# Changing a minibinder at its interface with CheW

The target is the chemotaxis protein CheW from an Oscillospiraceae bacterium.

Target sequence: MEENTTQAILQASDDLSNRFLTFGIDGAVYGISLTNVLEIIGIQDITAVPNVPQHIKGLINLRGKVVPVIDTRLKMGKEERDYDSLTCIIVIDIQDMHIGLIVDRVEEVISIDLEHAAVPPKAGMEDKQFLSSVVERDNHTVLNIDLEKFMADDLRQY

Starting binder: SVVLEPVTRDEARRILEEKVRRDPRYRELLDALDAGAAQPTTIVEGRDEDGRPVRIIQLARRVEVGGEVEYRRSIVEAPLDDRRSQ

Every structure and every verdict on binding here comes from computation, with no experimental measurement behind it.

## The binder's second helix

The first mutant changes E to D at position 28, and it ranks about level with the starting design. Neither side chain keeps a steady contact with the target, so shortening it while keeping the charge probably matters little. Elsewhere, binder T42 gains a hydrogen bond to the backbone of target I40, with no evident benefit. The starting design stays as the current lead.

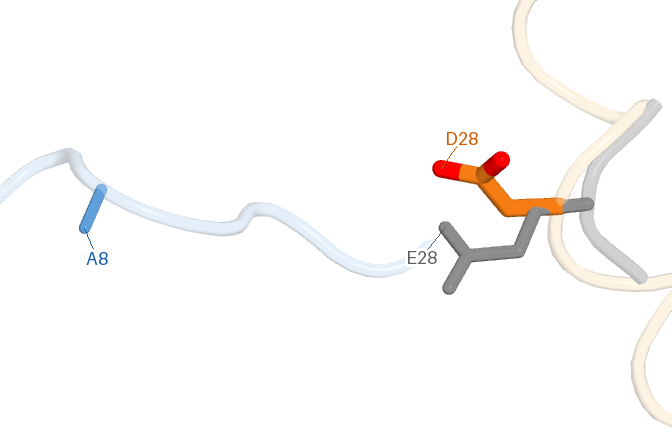
E to D at position 28 near target A8, with the old side chain in gray, the new one in orange and target residues in blue. Here and below, any dashes link polar atoms that lie close in one sampled model; the text follows the consensus of the predictions, so the two can differ.

Changing Y to I at position 26 together with E to F at position 28 lowers computed binding. In the current lead, Y26 rests against target A12 and S13 and hydrogen bonds with S13 and D14. Isoleucine has neither the ring nor the hydroxyl, and phenylalanine adds a greasy group where no lasting contact existed. The mutant has no reliable pose, and either change could be responsible. Both are dropped.

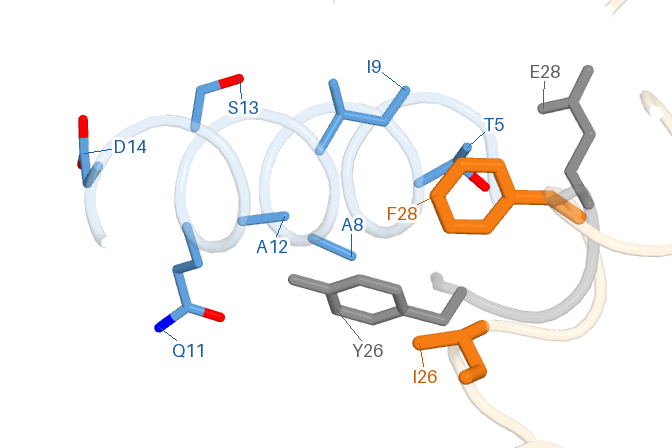
Y to I at position 26 and E to F at position 28, with target residues including A12, S13 and D14.

## The binder's three strands

With E to K at position 45, in the first strand, the ranking is essentially unchanged. Both residues make a backbone-to-backbone hydrogen bond with target V109. Such strand pairing does not use the side chain, which may be why reversing the charge is tolerated. The current lead keeps E45.

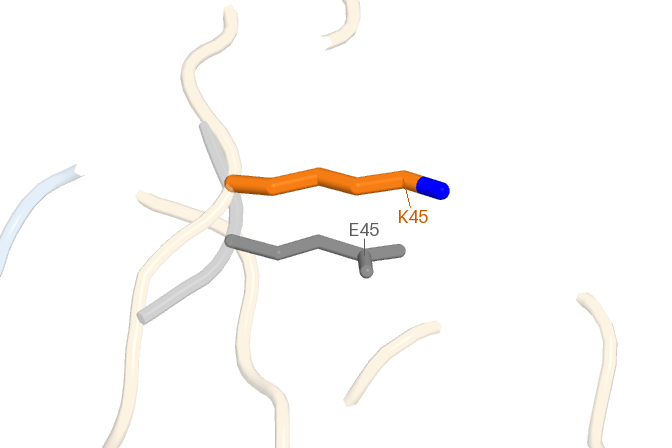
E to K at position 45, with no target residue close enough to draw.

E to R at position 77 underperforms in silico. This third-strand glutamate forms a salt bridge with target R19, lies against L16 and bonds through its backbone to D14. Arginine would put two positive charges face to face, a plausible reason that no dependable pose emerges. E77 stays.

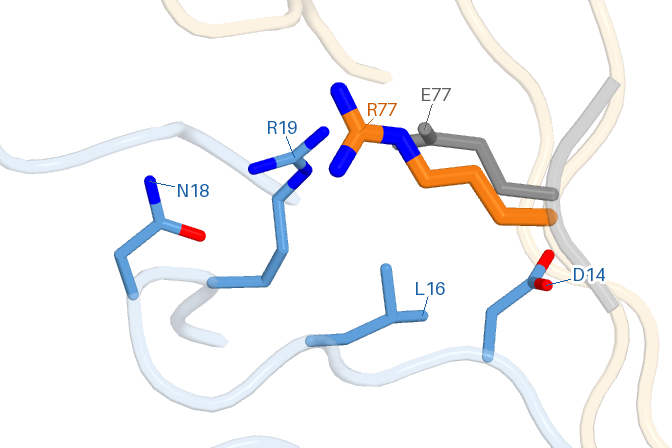
E to R at position 77, laid onto the earlier design's pose, with target D14, L16, N18 and R19.

Computed binding goes down with T to E at position 41. The first-strand threonine only grazes target L38, E39 and I40, and the mutant cannot be placed with confidence. A longer, negative side chain may be repelled by target E39. The change is discarded.

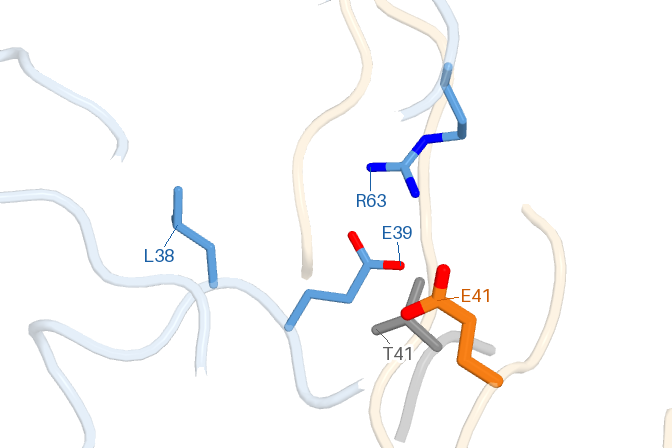
T to E at position 41, laid onto the earlier design's pose, with target L38, E39 and R63.

The next mutant pairs Q to E at position 58 with R to E at position 61, and it ranks lower. Both sit in the second strand, where Q58 brushes target L34, V37, L38 and E39, while R61 has no stable partner. A carboxylate seems a poor match for mostly hydrophobic neighbors and another acid. With two changes and no trustworthy pose, though, the blame cannot be assigned. Neither is kept.

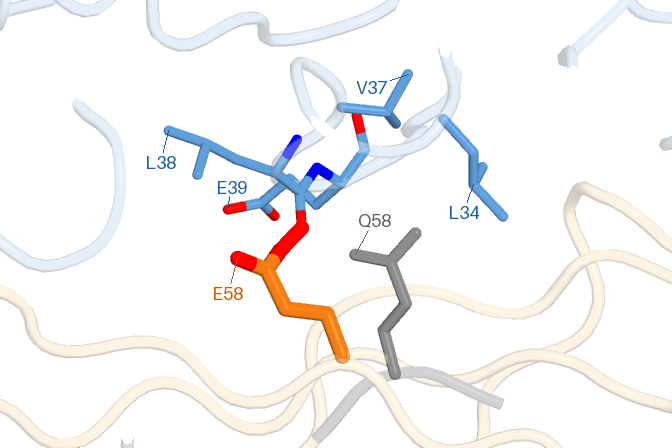
Q to E at position 58, with target L34, V37, L38 and E39.

A to F at position 60, also in the second strand, ranks below the current lead. The alanine makes no steady target contact and the mutant's placement is uncertain, so contacts do not explain the result. The ring might crowd the binder's own fold or the target's approach. A60 remains.

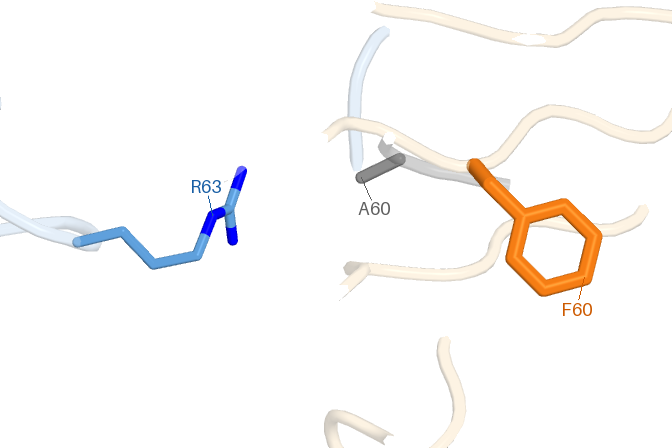
A to F at position 60, laid onto the earlier design's pose, with target R63.

## Around target residues 11 to 16

Combining R to P at position 25 with I to L at position 75 outperforms the current lead in silico. Position 25, in the second helix, only skims target A12 before and after. In the third strand, L75 keeps isoleucine's backbone bonds to target S13 and D14 and its packing on L16. Binder S74 gains packing against target S13, while T42 loses its packing on target I40, and E45 and R47 lose their backbone bonds to target V109.

These contacts offer no clear explanation. Proline might steady the start of the helix, or leucine might fit its neighbors better, but neither is tested alone. Both changes carry forward in the new current lead.

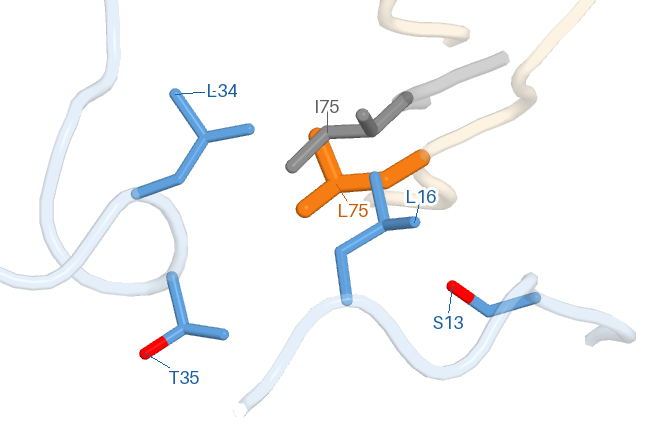
I to L at position 75, with target S13, L16, L34 and T35.

S to T at position 74 sends computed binding sharply down. The serine hydrogen bonds to target Q11 and the backbone of A12, and it nestles against S13. Threonine keeps the hydroxyl but adds a methyl branch, and the mutant has no convincing pose. The likely reading is that this spot is too tight for the extra bulk, so S74 stays.

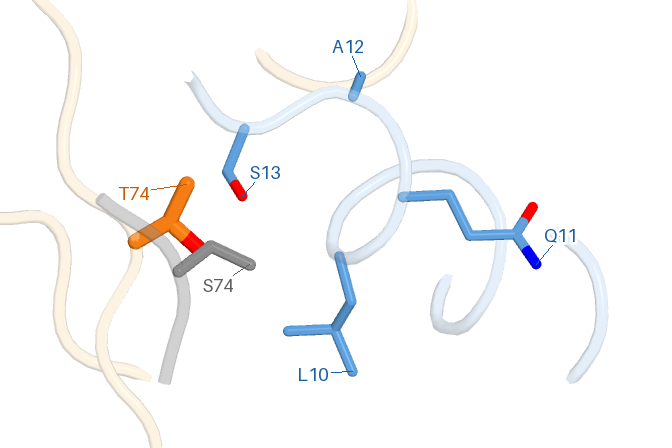
S to T at position 74, with target L10, Q11, A12 and S13.

## The patch from target L34 to E39

With Q to F at position 58, the mutant ranks far higher. Glutamine in the current lead makes only glancing contact with target L38, whereas phenylalanine packs against L34, V37, L38 and E39. Covering this largely hydrophobic patch with an aromatic ring probably drives the gain.

Binder T41 now also packs on target E39, and T42 both packs on I40 and bonds to its backbone. Some contacts go: binder V2 with target V106, binder I56 with target L34, and binder R73 with the backbone of target T35. The F58 mutant becomes the current lead.

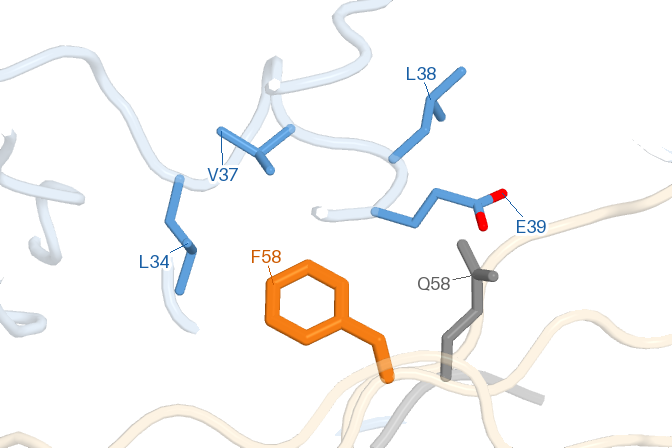
Q to F at position 58, with target L34, V37, L38 and E39.

## The first strand and its neighbors

E to G at position 49 leaves computed binding about where it is. This loop residue trades a hydrogen bond to target N18 for one from its backbone to target S111. The exchange may simply be an even one, and E49 is retained.

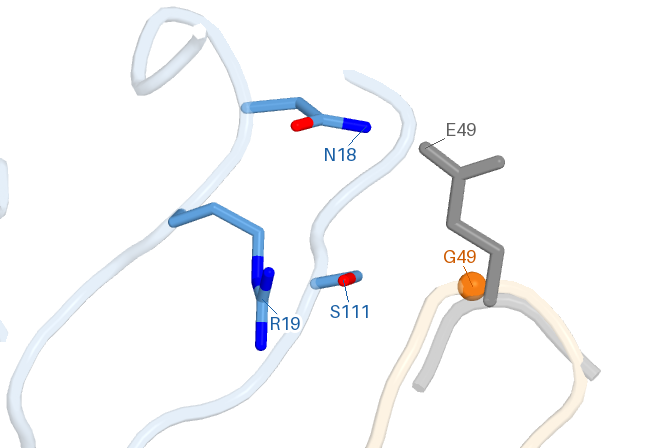
E to G at position 49, with target N18, R19 and S111.

Computed binding goes up with E to R at position 45. The backbone bond to target V109, present again in the current lead, persists with arginine, and the pose shifts. No new side-chain contact explains the gain. Positive charge might suit the acidic target E107 and E108, but lysine made no difference in the starting design, so charge alone is a doubtful explanation. R45 joins the current lead.

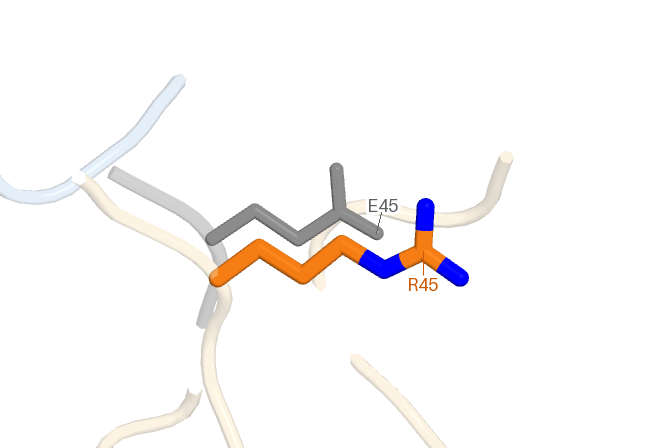
E to R at position 45, with no target residue close enough to draw.

A mutant with R to Y at position 45 and R to D at position 73 underperforms badly in silico, and no reliable pose is found. R45 pairs with target V109 through its backbone, which tyrosine could in principle also do. In the third strand, R73 hydrogen bonds to the backbone of target L34 and V37 and lies along L38. Short, negative aspartate cannot donate those bonds, making it the likelier culprit, although the changes are not separated. Both arginines stay.

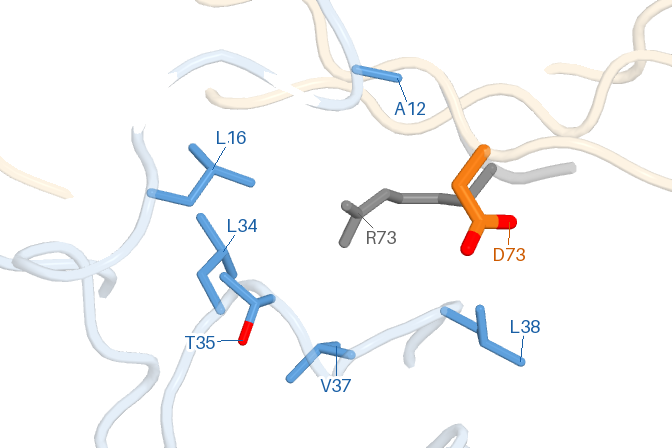
R to D at position 73, laid onto the earlier design's pose, with target residues including L34, T35, V37 and L38.

## Contacts near target I9 and I40

Y to N at position 26 ranks lower. In the current lead this tyrosine no longer has a steady target contact, and asparagine just brushes target I9. The pose shifts, and binder L75 loses its packing on target L16. The ring may therefore help indirectly by supporting the binder's shape, which would also fit the earlier mutant containing I26. Y26 is kept.

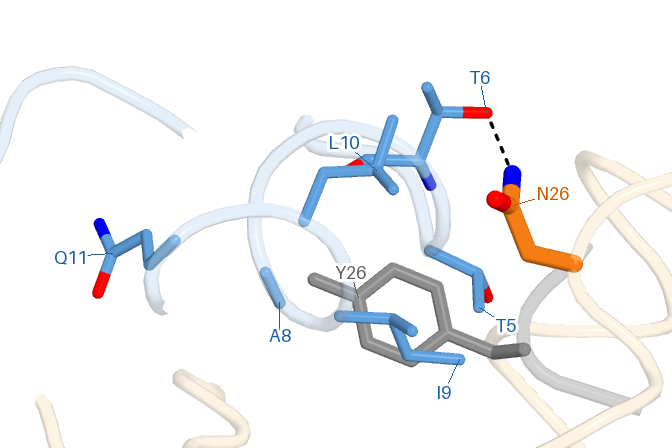
Y to N at position 26, with target residues including A8, I9, L10 and Q11.

T to L at position 42 causes a large fall in computed binding. Leucine still packs on target I40 but has no hydroxyl to bond with its backbone. The pose moves, breaking the contact of binder T41 with target E39 and the backbone bond of binder R47 to target R19. New contacts, of binder V44 with target V109 and binder R47 with target E108 and S111, do not compensate. The small polar threonine probably helps hold this strand in place, and it stays.

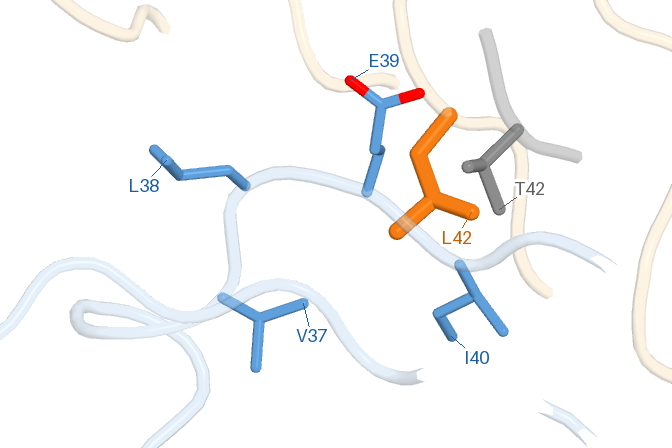
T to L at position 42, with target V37, L38, E39 and I40.

## The resulting design

The best design carries R to P at position 25, E to R at position 45, Q to F at position 58 and I to L at position 75. It ranks far above the start, and its interface is predicted with confidence.

Final binder: SVVLEPVTRDEARRILEEKVRRDPPYRELLDALDAGAAQPTTIVRGRDEDGRPVRIIFLARRVEVGGEVEYRRSLVEAPLDDRRSQ

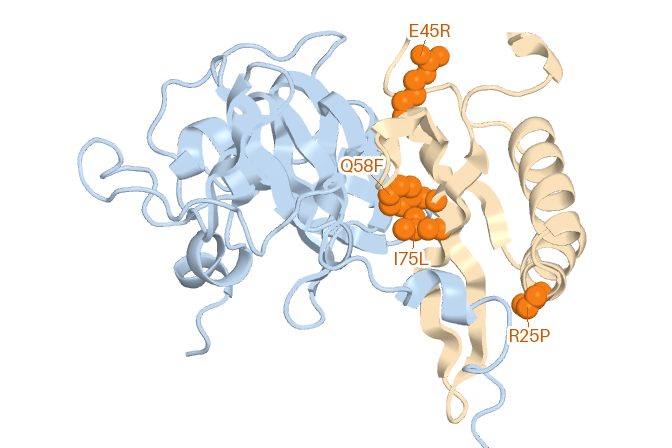
The whole final complex, with the target in pale blue, the binder in pale orange and side chains that differ from the start as orange spheres.

## What CheW wants from a binder

The predictions favor an aromatic ring at binder position 58 over target L34, V37 and L38, the clearest single gain. Hydrophobic binder residues extend that packing: L75 on target L16 and L34, I56 on V109, V44 and L4 on I40, and V3 on V106.

They also favor backbone pairing of binder positions 45 and 47 with target V109, with arginine preferred at 45 for uncertain reasons. The polar anchors to keep are binder T42 on the target I40 backbone, R73 on the L34 and V37 backbone, and the salt bridges from binder E77 to target R19 and binder R47 to target E108. Serine at 74 and tyrosine at 26 are worth keeping too, though neither shows a steady contact in the final model.

The predictions argue against glutamate at 41, arginine at 77, leucine at 42, phenylalanine at 60 and even an added methyl at 74. Acids at 58, 61 and 73 are suspect, but were only tried alongside another change. Binder positions 28 and 49 tolerate the smaller residues tested, with no predicted gain.